Designing a Minibinder for a Bacillota Flavodoxin-like Protein

How can a small helical protein hold a surface where greasy side chains lie among charged and polar ones? Covering the former is favorable, but any polar group stripped of water needs a new partner. That is the problem posed by this site on a flavodoxin-like domain-containing protein from Bacillota. Nothing here is measured: all structures and binding effects are computed predictions.

Target sequence: MKYAIVYSSITGNTKKLAESIKNKITECYFGNPSDEALSADTIFLGFWAAKNSCSADVQSFIEKLSGKKLFIFGTAGYNNTKEYFEEILSNVKSHVPSSNTIIGTYMCQGKVSDTKQDMIKKDNAEMYKAIKDNLAESERHPNEDDIKALISEIEKSNL

Starting binder, 91 residues: QSEAFKKALSSFKILMKKLRKAVEEGPSSSELESLAEQIAVFFDFISEDQEKRLAEEYGKEVMLLKSYLELIQREDPEEAIKKIKELMEKQ

Each candidate makes one substitution in the current lead, the best binder so far, which is initially the starting design.

1. How does the Q73→N candidate fare against the target, compared with the current lead? Prediction: It fares worse. The substitution shortens an amide side chain in binder helix 4. Neither design can be placed reliably on the target, so contacts cannot explain the difference.

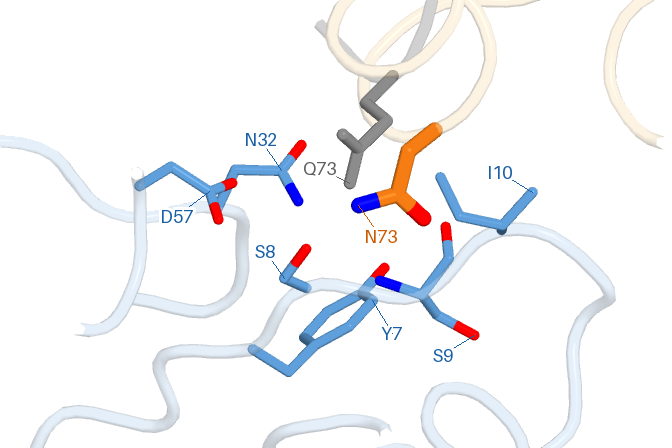
Q73→N near target S8, I10, N32 and D57, with the old side chain gray, the new one orange and target residues blue. Only one of the repeated predictions is pictured each time, with dashes for its possible hydrogen bonds; the text follows the consensus of the predictions, so the two can differ.

2. How is binding affected by Q73→S? Prediction: Hardly at all. A small hydroxyl replaces the amide, and the binder's placement remains uncertain. The starting design stays the lead.

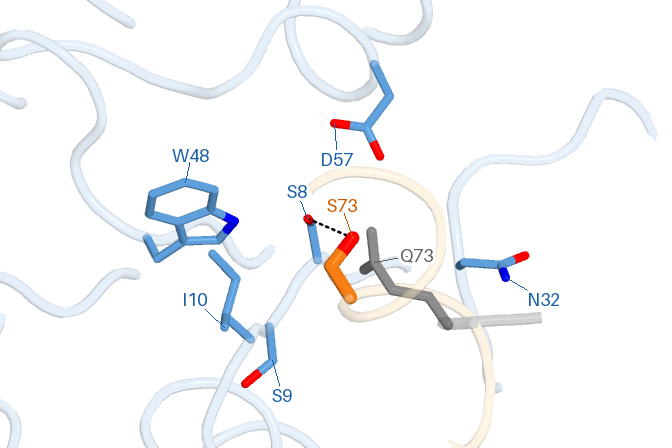
Q73→S with target I10, N32, W48 and D57.

3. Would you expect Q73→Y to loosen the binder's hold? Prediction: Yes, it loosens. Tyrosine brings a bulky ring, but again there is no trustworthy binding arrangement from which to read a cause.

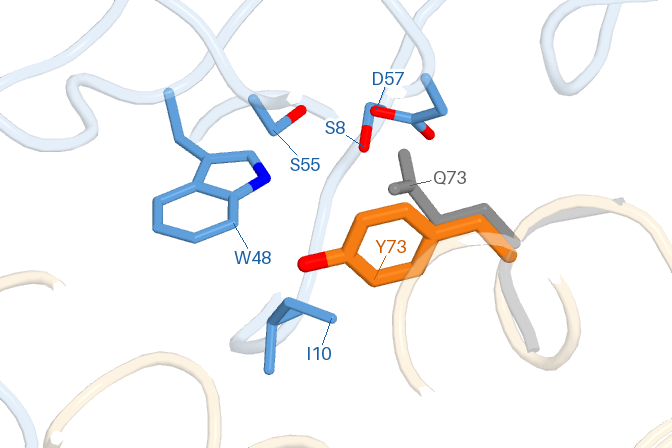
Q73→Y with target I10, W48 and D57, the old binder overlaid on the new pose.

4. Does the F45→L candidate gain or lose affinity? Prediction: It gains a great deal. The binder now has a credible position, with L45 in helix 2 resting against target I120. Leucine is still hydrophobic, but may fit beside this target helix more easily than a broad, rigid ring. F45→L is carried forward.

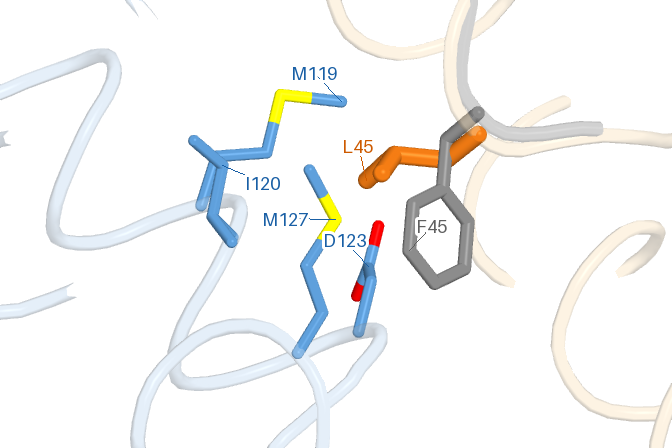
F45→L with target M119, I120, D123 and M127, the old binder overlaid on the new pose.

5. How does S34→K compare with the current lead? Prediction: It fares worse. Binder S34, in helix 2, only grazes target T115. With a long, positive lysine there, the model no longer places the binder confidently, and that slight contact does not explain why.

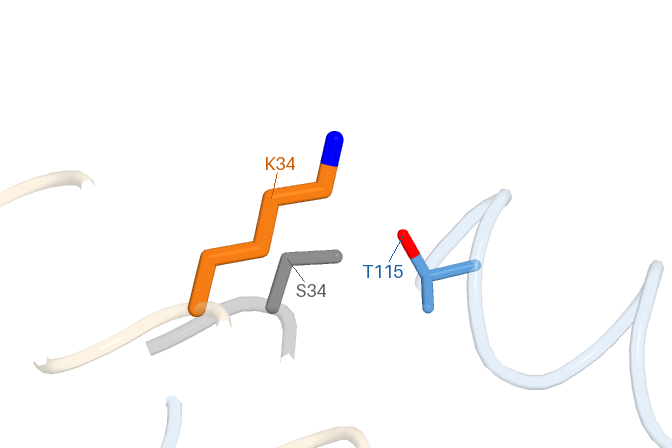
S34→K with target T115.

6. What effect does S11→K have on binding? Prediction: A negative one. Binder S11, in helix 1, hydrogen-bonds to target D123. Lysine lies against the same aspartate and forms a salt bridge, but binder E51 loses its salt bridge to target K51, and binder Q73 loses its packing against target W48. The longer side chain may shift the binder, gaining one charge pair at the expense of the wider fit.

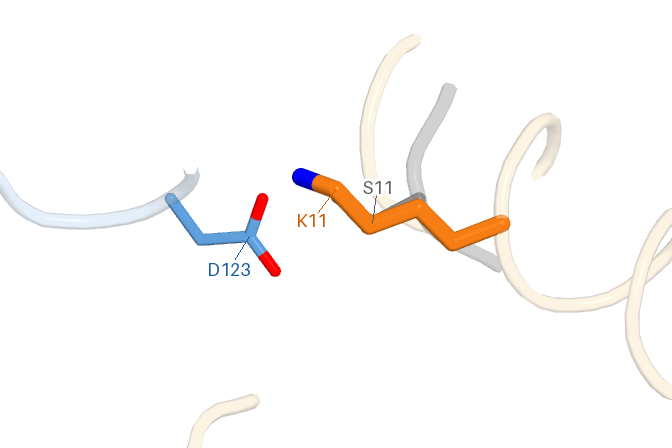
S11→K with target D123.

7. Should F42→H weaken the hold on the target? Prediction: No, the hold is about the same. Both rings, at this position in helix 2, merely brush target M119. So light a contact appears to tolerate a more polar ring. The lead keeps F42.

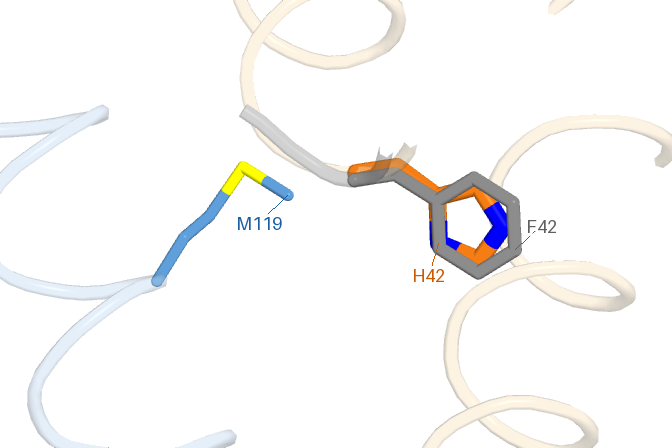
F42→H with target M119.

8. Does affinity rise or fall with E33→I? Prediction: It rises. Binder E33, in helix 2, skims target I10, and isoleucine lightly touches both I10 and T11. An uncharged, hydrophobic side chain plausibly suits this loop better than a carboxylate, though such faint contacts are only a partial explanation. E33→I joins F45→L in the lead.

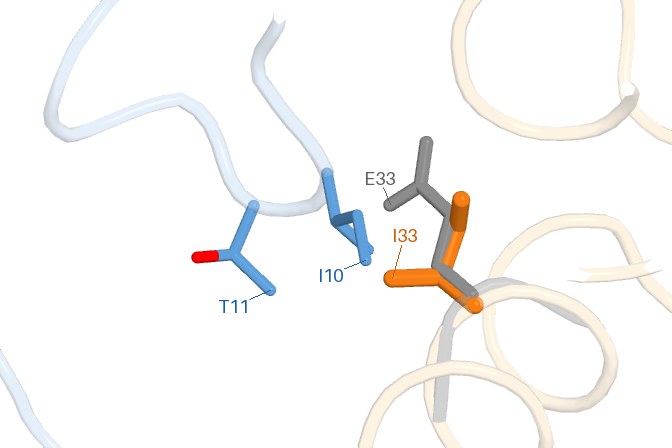
E33→I with target I10 and T11.

9. How does the I46→D candidate fare? Prediction: It fares worse. Binder I46 sits in a loop and has no lasting target contact. Aspartate just reaches target K51, without a salt bridge, and binder Q73 gains a hydrogen bond to target S8. These additions do not account for the decline.

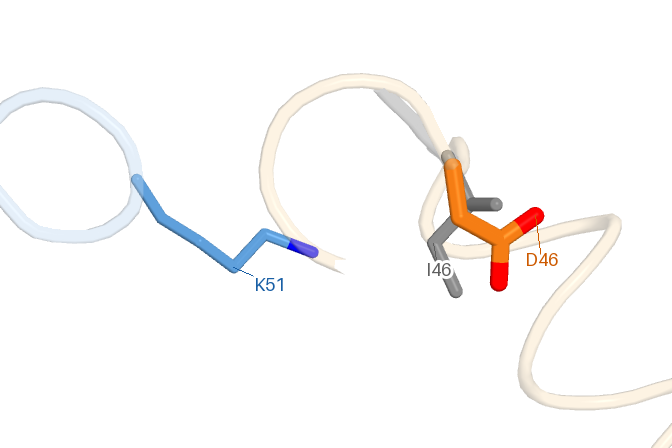
I46→D with target K51.

10. How is binding affected by Q73→Y in the current lead? Prediction: Very negatively. Binder Q73 now nestles against target I10 and W48, hydrogen-bonds to W48 and makes a backbone hydrogen bond with target N32. Tyrosine lies against I10 and D57 but gives up W48 and both bonds. Binder E70 also moves away from the like charge of target D57, yet that relief seems too little to repay the loss of glutamine's mixed polar and nonpolar fit.

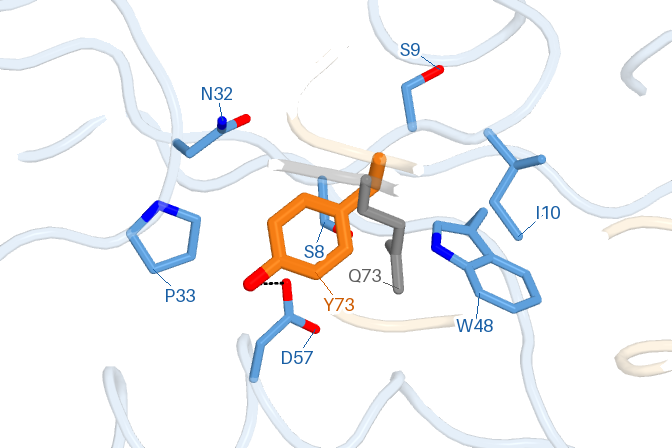
Q73→Y with target I10, N32, W48 and D57.

11. Would you expect I46→N to loosen the grip? Prediction: No, it is essentially unchanged. Neither loop residue holds steady contact with the target. Elsewhere, binder L45 gains packing against target N124, and binder E70 hydrogen-bonds to the backbone of target A56, with no net benefit. Since neutral asparagine is tolerated, aspartate's charge may be the trouble in candidate 9. The lead keeps I46.

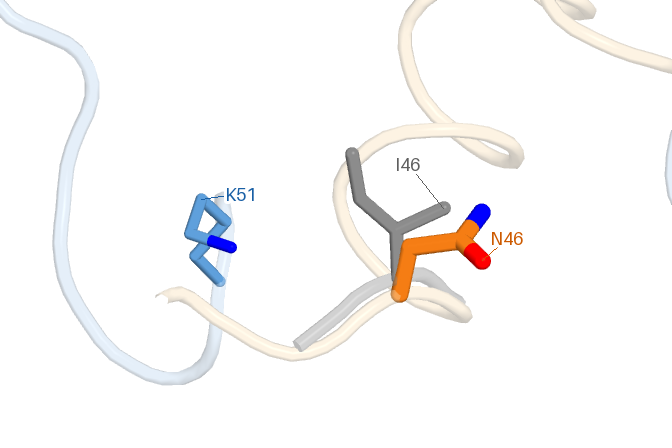
I46→N with target K51.

12. Does the current lead gain or lose affinity with S34→K? Prediction: It gains substantially. Where serine only grazes target T115, lysine settles against it, as does binder E37. The L45 and E70 contacts of candidate 11 also appear, but they bring no gain there, so the packing around T115 is the likelier cause. This candidate differs from candidate 5 only by E33→I, so lysine's value depends on its neighbor. Perhaps E33 draws it into a different arrangement, while I33 leaves it free to lie along the target. S34→K is carried forward.

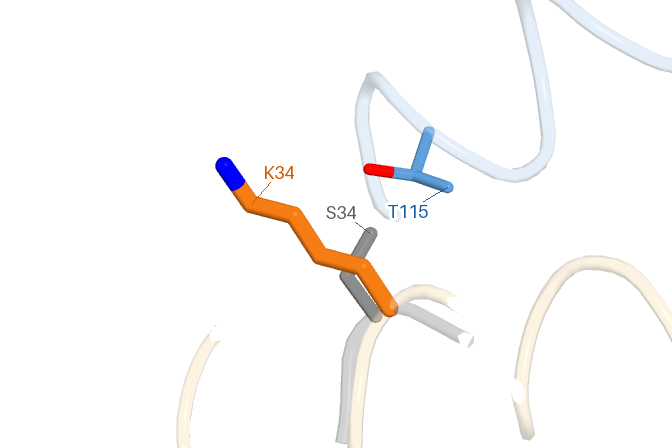
S34→K with target T115.

13. How does E37→K fare against the current lead? Prediction: It fares much worse. Binder E37, in helix 2, fits against target T11, T115 and K116 and hydrogen-bonds to target S113. With lysine, the binder has no dependable placement. Reversing the charge probably removes a hydrogen-bond acceptor and introduces repulsion from K116.

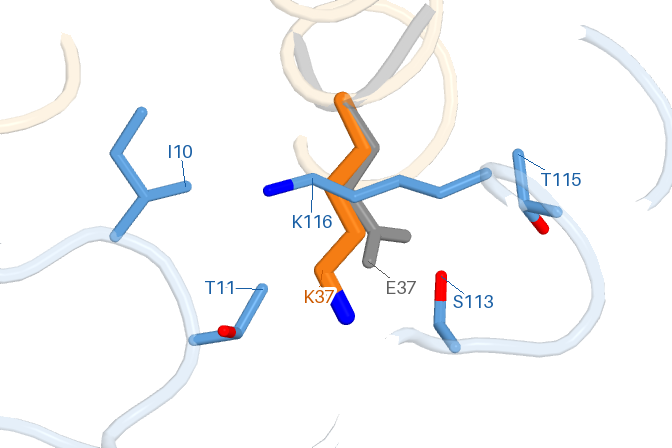
E37→K with target T11, S113, T115 and K116, the variant overlaid on the earlier design's pose.

14. What does F42→L do to binding? Prediction: It harms it severely. Leucine brushes target M119 just as phenylalanine does, but packing is lost between binder K7 and target D123, binder E37 and target T115, and binder I72 and target I10. Histidine is tolerated in an earlier lead, so a flat ring here may help support the binder's shape.

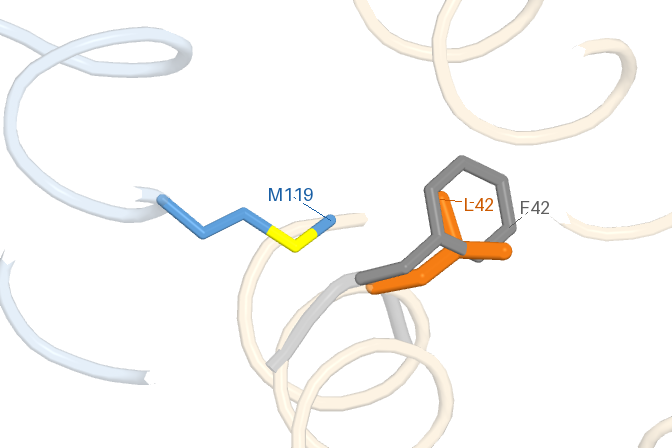
F42→L with target M119.

15. Is Q38→L likely to loosen the hold? Prediction: Yes, it loosens. Both side chains, in helix 2, sit against target T115 and M119. However, binder E37, L45 and I72 lose their packing against target T115, N124 and I10, respectively. Branched leucine may seat the helix differently, so a greasier residue need not help even beside a methionine.

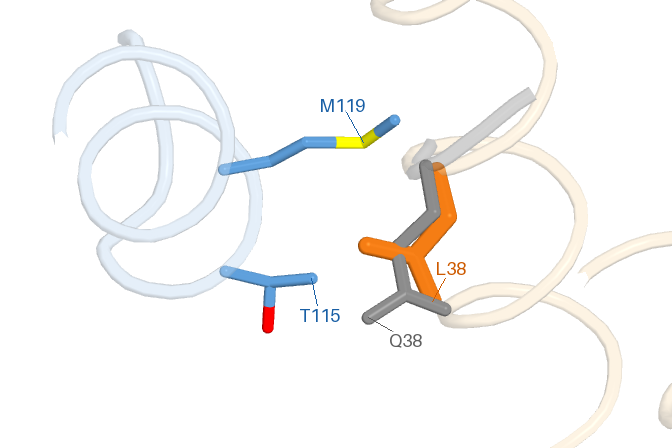
Q38→L with target T115 and M119.

16. Does the I72→W candidate gain or lose affinity? Prediction: It loses a great deal. Isoleucine and tryptophan both meet target I10 from helix 4, so the contacts alone do not explain the drop. The large indole may simply be too bulky for this spot.

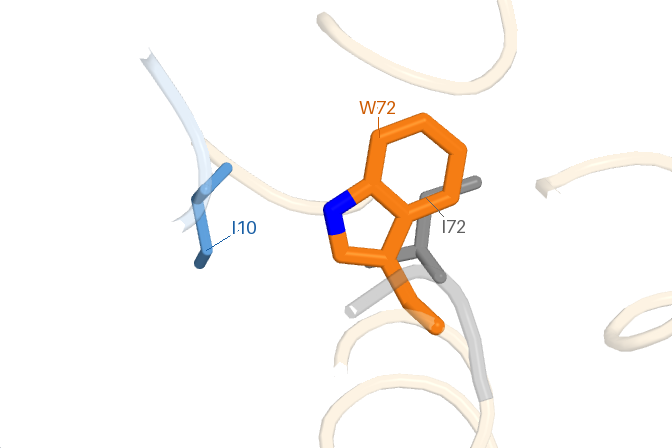
I72→W with target I10.

The best design overall is candidate 12, which carries E33→I, S34→K and F45→L. It is predicted to bind far better than the start, with a confidently modelled interface.

Final binder: QSEAFKKALSSFKILMKKLRKAVEEGPSSSELIKLAEQIAVFFDLISEDQEKRLAEEYGKEVMLLKSYLELIQREDPEEAIKKIKELMEKQ

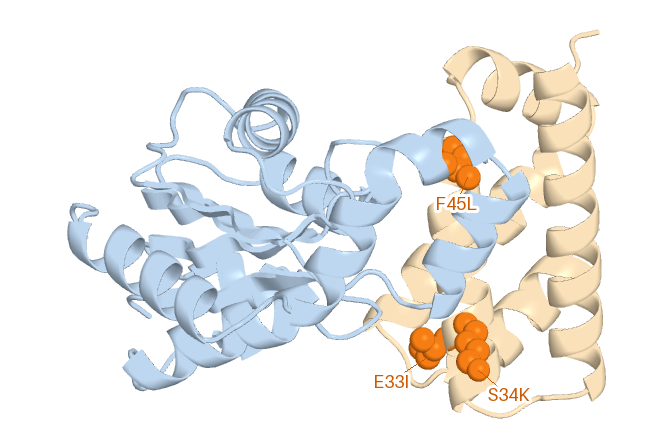
The final complex, with the target pale blue, the binder pale orange and the side chains that differ from the start shown as orange spheres.

What does this target want from a binder? Along helix 2, the predictions favor isoleucine at 33 near target I10, lysine at 34 against target T115 when paired with I33, and glutamate at 37 beside target S113 and K116. They favor glutamine at 38, a ring at 42 and leucine at 45, which in the final model rests against target N124 and M127. In helix 4, they favor a compact hydrophobe at 72 against target I10 and glutamine at 73 against target I10 and W48. In helix 1, they favor a small hydrogen-bonding residue at 11 facing target D123.

Other modelled contacts are untested by substitution. Binder A40 meets target W48, binder V41 meets target K116 and M119, and binder F43 and E51 engage target K51. Binder D44 hydrogen-bonds to target Y78, while binder K7, E70 and R74 hydrogen-bond to the target backbone.

The predictions disfavor lysine at binder positions 11 and 37, leucine at 38 and 42, aspartate at 46, and large aromatics at 45, 72 and 73. They favor side chains that preserve the fit of the whole interface over those that add a single attractive contact.